# Side-chain swaps in a minibinder against 6-methylsalicylate decarboxylase

The target was 6-methylsalicylate decarboxylase from Bacillota, or possibly one domain of it. Its site combined helices rich in methionine and other nonpolar residues with neighbouring loops and several glutamates.

Target sequence: MANIIKDMILGYKIDNMMKNYKGNKLQKIDMHVHYIPRAYRRLLEFEVEGEPDGFPTPEWDVESHLKMMEYLGITTTVLSLSSPHLNFGDPEVAKRVARQANEEGAEAVEKYPNKFGLIASLPLPNVKDSIEEINYAFDVLKADGIAFPTNTQGVYLGDPCLDPILEELNNRKAVVILHPNKPSSVPQNVNEELPIPAMEFLFDTTRTVTNMISKGTIRRFNNIKFVIPHAGAFLPILCDRLDAFFKKAYLLEGKEKIDVYGELKKLYYDIAGMCIPRQLETILEIADHSHLFYGSDYPYTLEVGCIMLAEELDKTYILTDELRQDIYYKNALKLFPRLVENSNINFS

The starting binder had 86 residues and three helices: GEEEFLDNLTENLRAFYYDQFYRPLGDKFDGEAFEELFNGVFNAMAEGIVAELREYRREHGLEVDDPEFQREVRKVVFKYHAMLYH

Structure prediction before any mutation:
């Protein structure tokens, strides 16, 4: 049952496979990757009956992650929590677990500062507690950015109640990495055979960014660098329709003029997941190409899946060699100066 | 019966993993190391699927051809496959 899955994930045989991988191992910085700190694993075991989001929680530790990085040519990775994140209804528990998860992530960074960065979690949606954690994460732990789920307990990014949190992040010119969560409502008896990550994550990302555009979140907090996952989900396909609707609202209701295409071009994106050919082709049509990043989704995607996705990215004619290199690591270096400094210390 | 259904499912899963992972990746690994990995990882996935389905059928008292059981088969298979492409 669940133990068989855990044994498979932790298998000694996966390590033997990775040692023998003959791929090109082109240099990468991983912008979409997760850790599973002990406090977070305990929280999931207590709060979730069965498997979170219908999917077993993988094993994770620093040493296994370093091996995966070496085998795939990943020189640096920025650690964040995945769905379902850390608030299950008790704000004191969320506050405590956010602190503990961030401290454990900071320990990994301190031990291997040229290999890891920390994208700190917040006890959302609580404003006071989240601002306290932002201050601690940046000023004490020296975090590289902030992780922000699409929704927490049904409160979506873009909701005005979160504006004080975003104002603090804006004042710090923070990198904010968005990650999908289970939508606040999922239709019953529709696609119930699919695990939540298969489809609903991309819906919730699309819903959330549309809300941010509508609420002016991106424009009002324009010093924040928002990183949108999974090649922008459905936004590249949806953008013409959204533009038409927002133009109509402006003309008929006197609402603020919204430049949907400009908003989307300002954003940053990882290309984690099965993005070839359609998502990759479409995100390239709307994004600033200097705002695109590699993402593995390790450890939720097994190493063999990470290899398959990297081989597809290496081979695709959608990318020129220059653009591939930009996506693989050069774009991320512009976002995280600290990682450049550490990398130069240890390599030449 | 149950054993015939689960044996056929196991063979179909192994054929799928062979076609989708073993063949495309075979030239990127030492053949002995890759064969050992394939047998370890993908056989464990198939065994995990089968074990969960046996438990579900035992707990719910379902016949193999019951639509509820067949829906569970698809659900469990999709879950395991998502571990490859999460």

All structures and changes in binding were computed, not measured. Each trial was compared with the reference, the best design up to that point. Residues belong to the binder unless identified as the target's.

Trial 1. Ala44 to Gly, Met45 to Phe and Lys79 to Arg were tested together; relative to the starting design, predicted binding was about unchanged. In helix 2, Gly44 lost contact with target Met8, while Phe45 reached target Leu302. In helix 3, Arg79 preserved the salt bridge to target Glu51, as suited another long cation. The loss and gain may have cancelled, and the swaps were not kept.

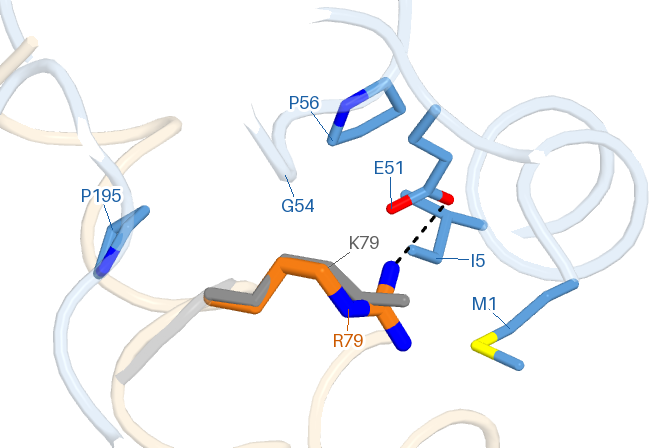
Lys79 to Arg, with the old side chain in gray, the new one in orange and target residues including Glu51 and Pro56 in blue. Only one of the repeated predictions is pictured each time, with dashes for its possible hydrogen bonds; some don't hold up in repeat predictions, and the text doesn't count them.

Trial 2. The model estimated that Lys28 to Leu greatly boosted binding. This helix 1 position gave up its salt bridge to target Glu311 but still lay against target Tyr21 and Glu311 and kept its backbone hydrogen bond to target Lys22. Leu25, Asp30 and Ala33 also gained contacts. A nonpolar group beside the tyrosine ring may have been worth more than the charge pair. This design became the reference.

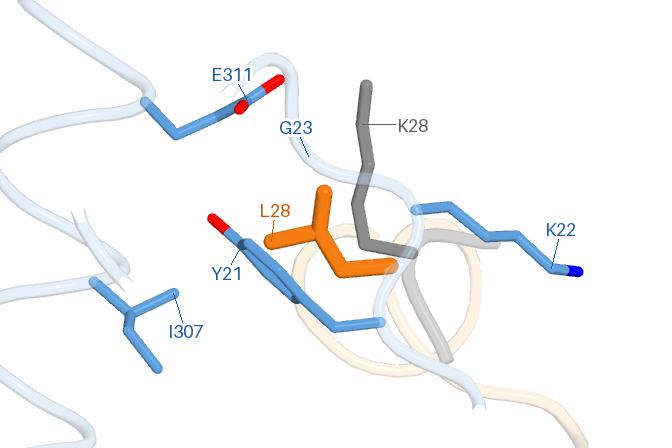
Lys28 to Leu beside target Tyr21, Lys22 and Glu311.

Trial 3. When introduced into the reference, Ala51 to Leu impaired predicted binding. In helix 2, the alanine had rested against target Ala2, and leucine additionally reached target Met1 and Ile5. However, Glu52 lost contact with target Ala2, and His86 with target Thr301, suggesting that the added bulk shifted the binder. Ala51 was retained.

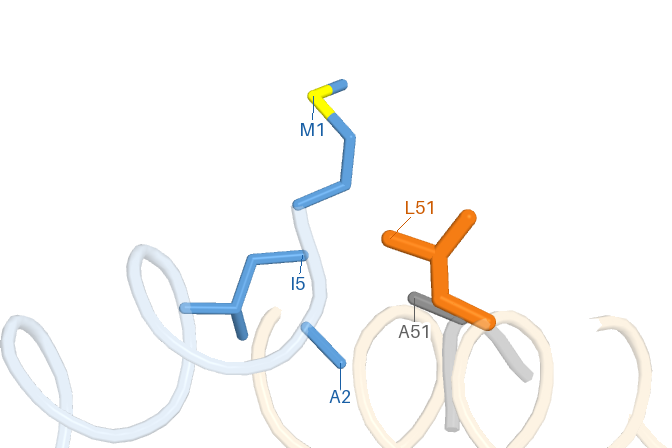
Ala51 to Leu with target Met1, Ala2 and Ile5.

Trial 4. Pro24 to Arg was paired with Ala44 to His; relative to the reference, modelled binding improved. Pro24, in helix 1, had no persistent contact, whereas arginine lay against target Met308 and formed a salt bridge with target Glu312. Ala44 had met only target Ile9, while the histidine ring also covered target Met8 and Tyr12. Either the charge pair or the broader packing could have been responsible. Both swaps were carried forward.

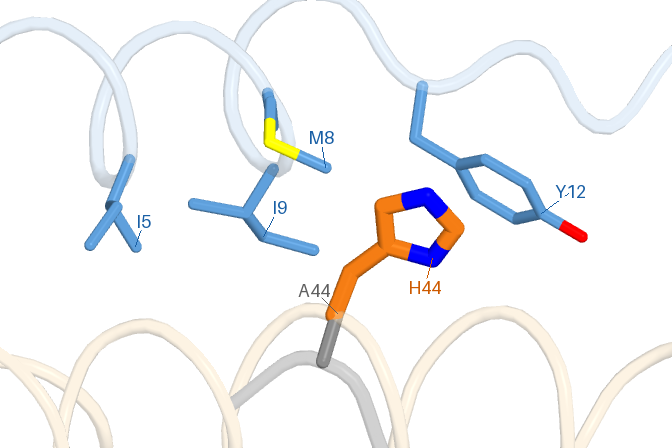
Ala44 to His among target Met8, Ile9 and Tyr12.

Trial 5. Glu47 to Leu with Met83 to Asp was estimated to diminish binding sharply. Position 47 only grazed the target with either side chain. Met83, in helix 3, had nestled against target Phe55, Pro56 and Leu302, with a backbone hydrogen bond to the last; aspartate kept only the target Phe55 contact. A charge in this nonpolar patch was the likelier cause, although it was not tested alone. Neither swap was kept.

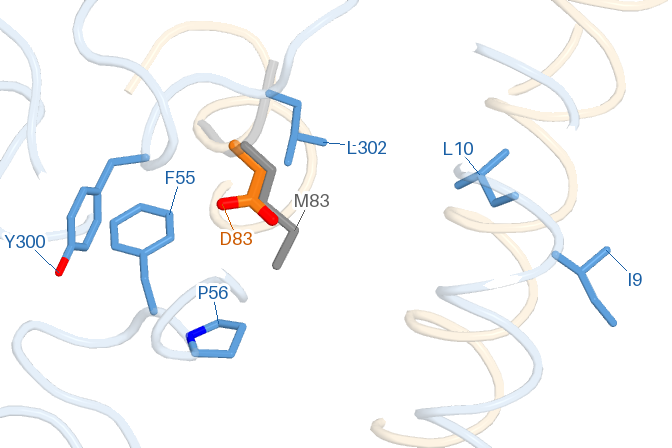
Met83 to Asp near target Phe55, Pro56 and Leu302.

Trial 6. Introduced together, Gly40 to Asn and Met83 to Ala severely impaired predicted binding. Ala83 kept the backbone bond but no longer reached target Pro56. Position 40 went from brushing target Tyr12 to contacting target Met17, and nearby His44 lost target Ile9 and Tyr12. Both an underfilled patch and a displaced helix 2 were plausible causes. The reference stood.

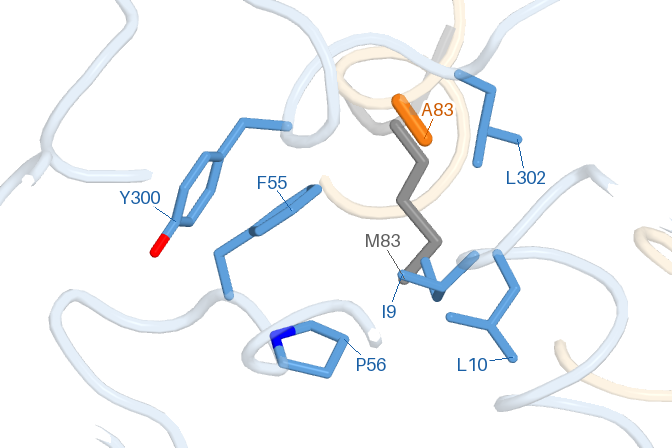
Met83 to Ala near target Phe55, Pro56 and Leu302.

Trial 7. Leu28 to Ser, Arg74 to Asn and Tyr85 to Phe were combined; relative to the reference, computed binding improved. Ser28 kept the interactions with target Tyr21 and Lys22 and added a hydrogen bond to target Glu311. Asn74, in helix 3, replaced a salt bridge to target Glu193 with a hydrogen bond. In the tail, Phe85 stayed against target Met274 and Met308 but lost target Leu309, and neighbouring His86 also lost contacts. Neutral donors may have suited the glutamates, and a less polar ring the methionines, but the effects could not be separated. All three swaps entered the reference.

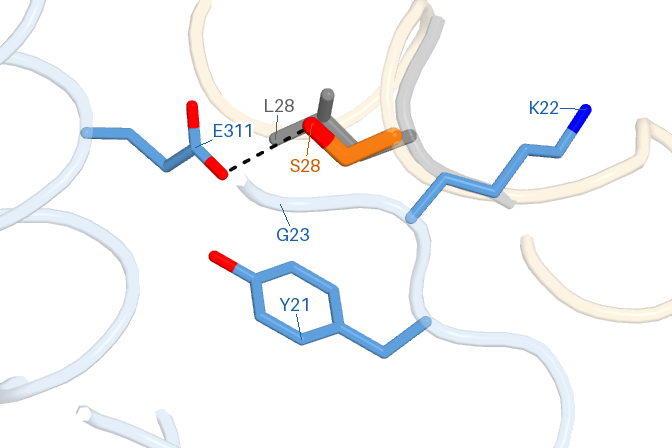
Leu28 to Ser beside target Tyr21, Lys22 and Glu311.

Trial 8. The model estimated that Leu84 to Phe left binding about the same. At the end of helix 3, leucine had only skimmed the target, whereas the ring lay against target Ile9, Leu302, Val304, Gly305 and Met308. The contacts did not explain why this extra packing brought no benefit. Leu84 was retained.

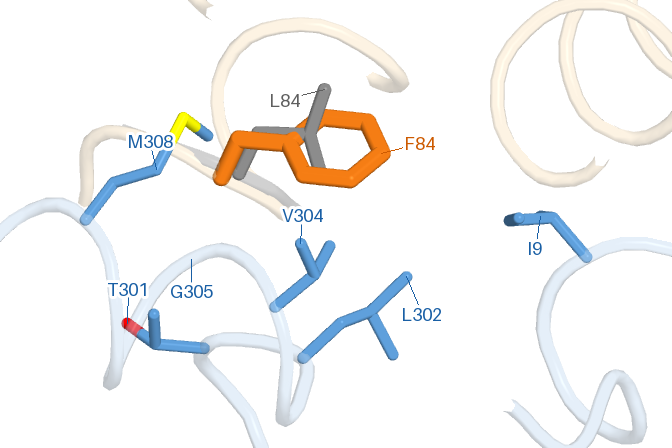
Leu84 to Phe with target Ile9, Leu302, Val304 and Met308.

Trial 9. When placed in this binder, Asp30 to His and Glu52 to Gly had little effect on predicted binding. In the loop after helix 1, Asp30 had hardly reached target Lys22; histidine contacted it and made a backbone hydrogen bond to target Asn20. Gly52 removed a negative charge near target Glu51, but glycine's poor helix propensity may have offset these apparent gains. Neither swap was adopted.

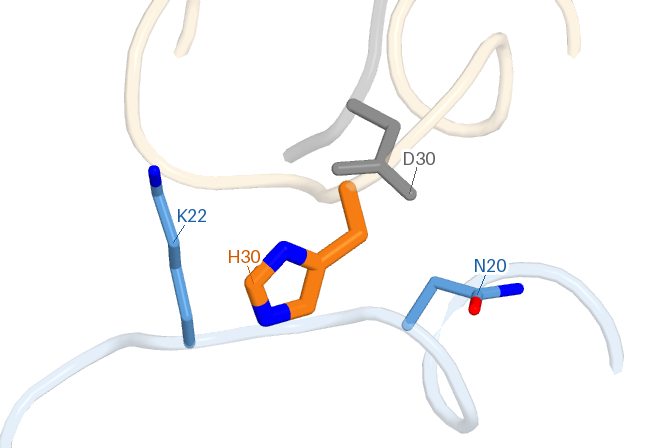
Asp30 to His with target Asn20 and Lys22.

Trial 10. Leu25 to Lys was tested alone; relative to the reference, modelled binding deteriorated greatly. This helix 1 position lost its packing against target Met308 and instead made a backbone hydrogen bond to target Lys315, while nearby contacts rearranged. The new polar bonds apparently could not replace a nonpolar fit to the methionine. Leu25 stayed.

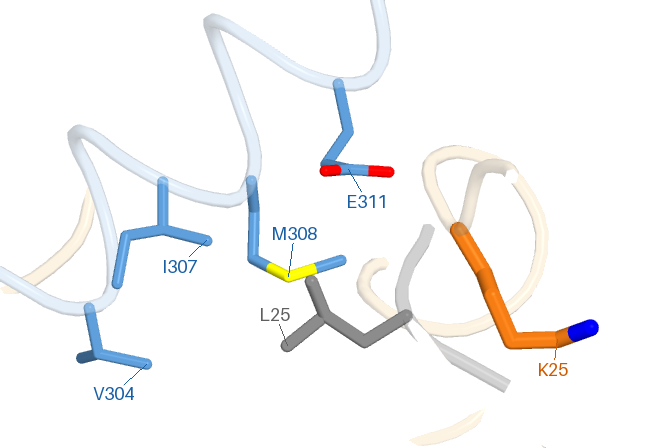
Leu25 to Lys near target Val304, Ile307, Met308 and Glu311.

Trial 11. By the model's estimate, Leu84 to Pro strongly diminished binding. The light leucine contacts gave way to a backbone hydrogen bond with target Leu302, but Leu37 and Val41 lost target Val304, and His44 lost target Ile9. Since phenylalanine had been tolerated, proline's constrained backbone was the probable fault, perhaps distorting the helix end and unseating helix 2. The swap was discarded.

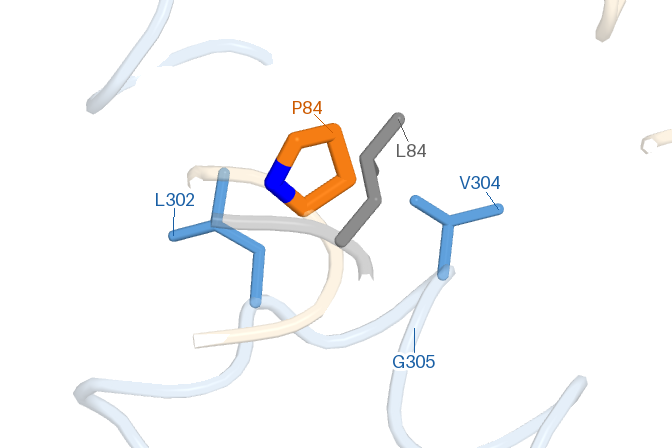
Leu84 to Pro with target Leu302, Val304 and Gly305.

Trial 12. Introduced alone, Met83 to Gln impaired predicted binding. Glutamine kept the contacts with target Phe55, Pro56 and Leu302, including the backbone bond, although several helix 2 contacts shifted. As its size was similar, the result suggested that this patch preferred a nonpolar side chain, consistent with the aspartate trial. Met83 was retained.

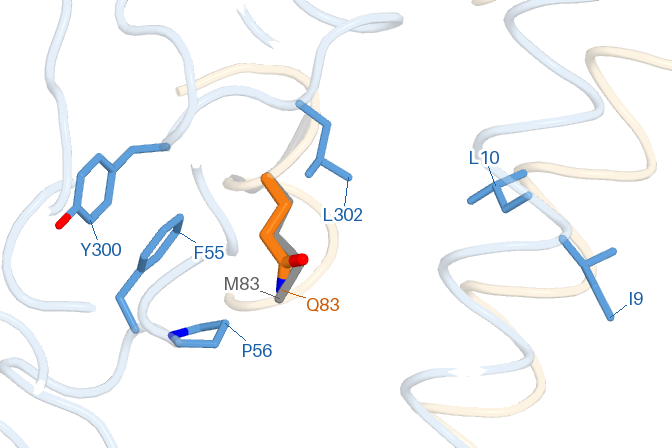
Met83 to Gln near target Phe55, Pro56 and Leu302.

Trial 13. Asp27 to Glu was tested; relative to the reference, computed binding was essentially unchanged. Neither acid made lasting contact with the target from this helix 1 position, and the charge was conserved. The swap was not kept.

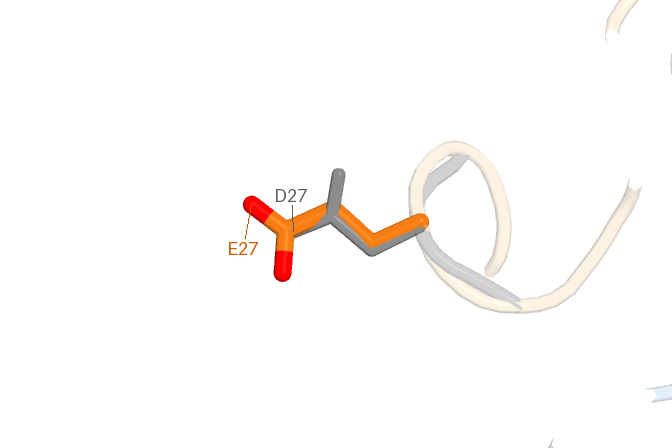
Asp27 to Glu, with no target residue near enough to be drawn.

Trial 14. The model estimated that Ser28 to Tyr, Ala33 to Tyr and Phe78 to Glu together diminished binding. Tyr28 covered more surface but lost the hydrogen bond to target Glu311, and Tyr33 met target Asn20 as alanine had. In helix 3, Glu78 gave up the ring's packing against target Glu193 and Leu194 and placed one acid near another. The changes at positions 28 and 78 could each have contributed. None was carried forward.

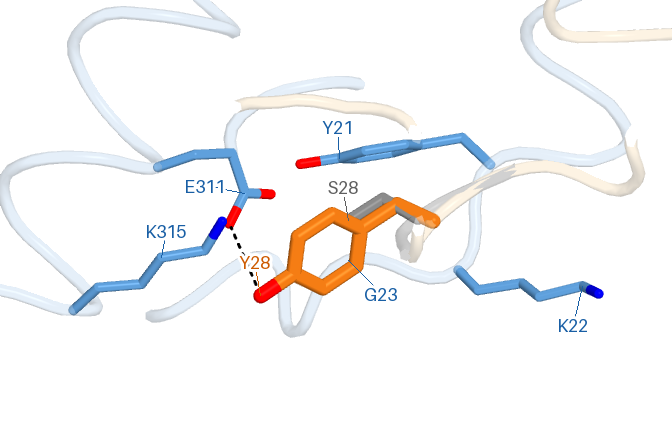
Ser28 to Tyr beside target Tyr21, Lys22, Glu311 and Lys315.

Trial 15. When introduced jointly, Arg24 to His and Ser28 to Asn greatly impaired modelled binding. His24 still touched target Met308 and Glu312, but the salt bridge became a hydrogen bond and the backbone bond to target Lys315 disappeared. Asn28 preserved serine's interactions, while Leu37 lost target Val304. This pointed toward position 24 without isolating it. The reference stood.

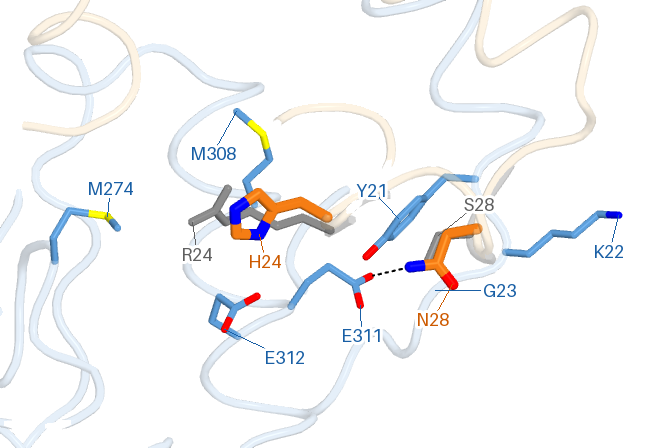
Ser28 to Asn and Arg24 to His with target Tyr21, Met308, Glu311 and Glu312.

Trial 16. Leu25 to Val was tested; relative to the reference, predicted binding deteriorated sharply. Valine still met target Met308 and added target Glu311, yet His44 lost target Ile9 and Ala51 lost target Ile5. Together with the lysine result, this suggested that leucine's length and shape mattered as well as its nonpolar character. Leu25 was retained.

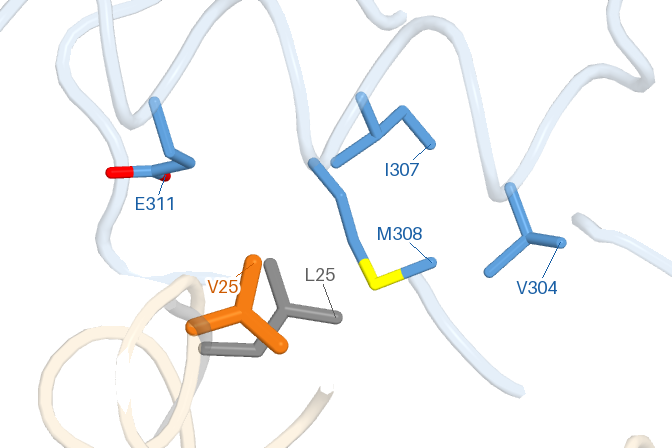
Leu25 to Val near target Val304, Ile307, Met308 and Glu311.

Trial 17. Asp30 to Asn with Phe78 to Tyr was estimated to make little difference to binding. Position 30 remained peripheral, brushing target Asn20 instead of target Lys22. Tyr78 lay against target Glu193 and Leu194 as phenylalanine had, so either ring appeared adequate. Neither swap was kept.

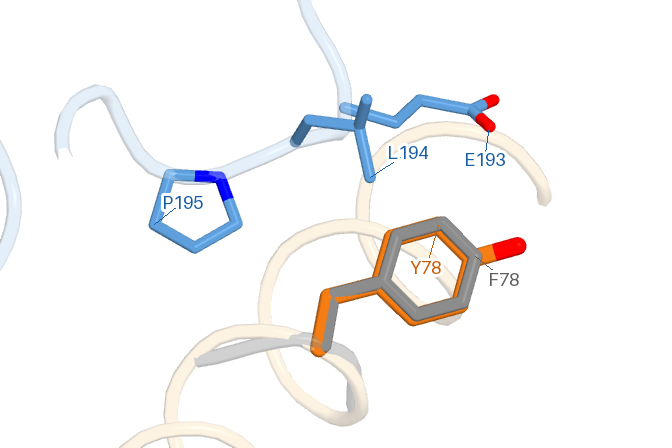
Phe78 to Tyr with target Glu193, Leu194 and Pro195.

The best design came from trial 7 and differed from the start by Pro24 to Arg, Lys28 to Ser, Ala44 to His, Arg74 to Asn and Tyr85 to Phe. It was predicted to bind far better than the starting design, and its interface was modelled with confidence.

Final sequence: GEEEFLDNLTENLRAFYYDQFYRRLGDSFDGEAFEELFNGVFNHMAEGIVAELREYRREHGLEVDDPEFQREVNKVVFKYHAMLFH

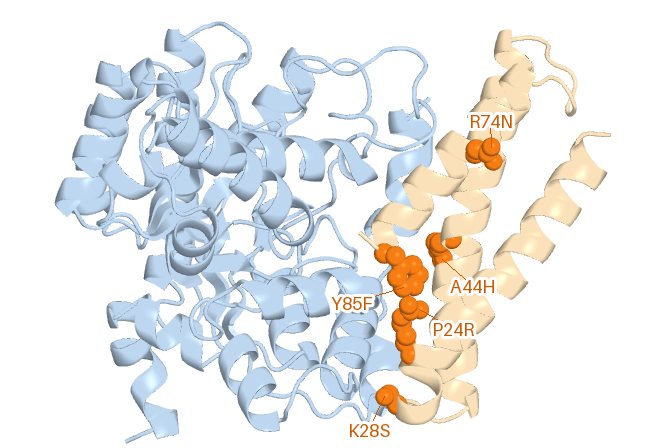
The final complex, with the target in pale blue, the binder in pale orange and the side chains that differ from the start as orange spheres.

Overall, the predictions favored closely fitted nonpolar side chains at two positions: leucine at 25 against target Met308, and methionine at 83 against target Phe55, Pro56 and Leu302. At 28, beside target Tyr21 and Glu311, they favored an uncharged residue, leucine or serine, over lysine. Support for serine came only from combined swaps, as did that for arginine at 24 facing target Glu312, histidine at 44 over target Met8, Ile9 and Tyr12, asparagine at 74, and aromatic rings at 78 and 85.

The predictions disfavored lysine or valine at 25, a polar residue at 83, leucine's bulk at 51 and proline at 84. With less certainty, they also disfavored a short side chain at 83 and an acid at 78. Additional contacts or salt bridges did not by themselves ensure better predicted binding.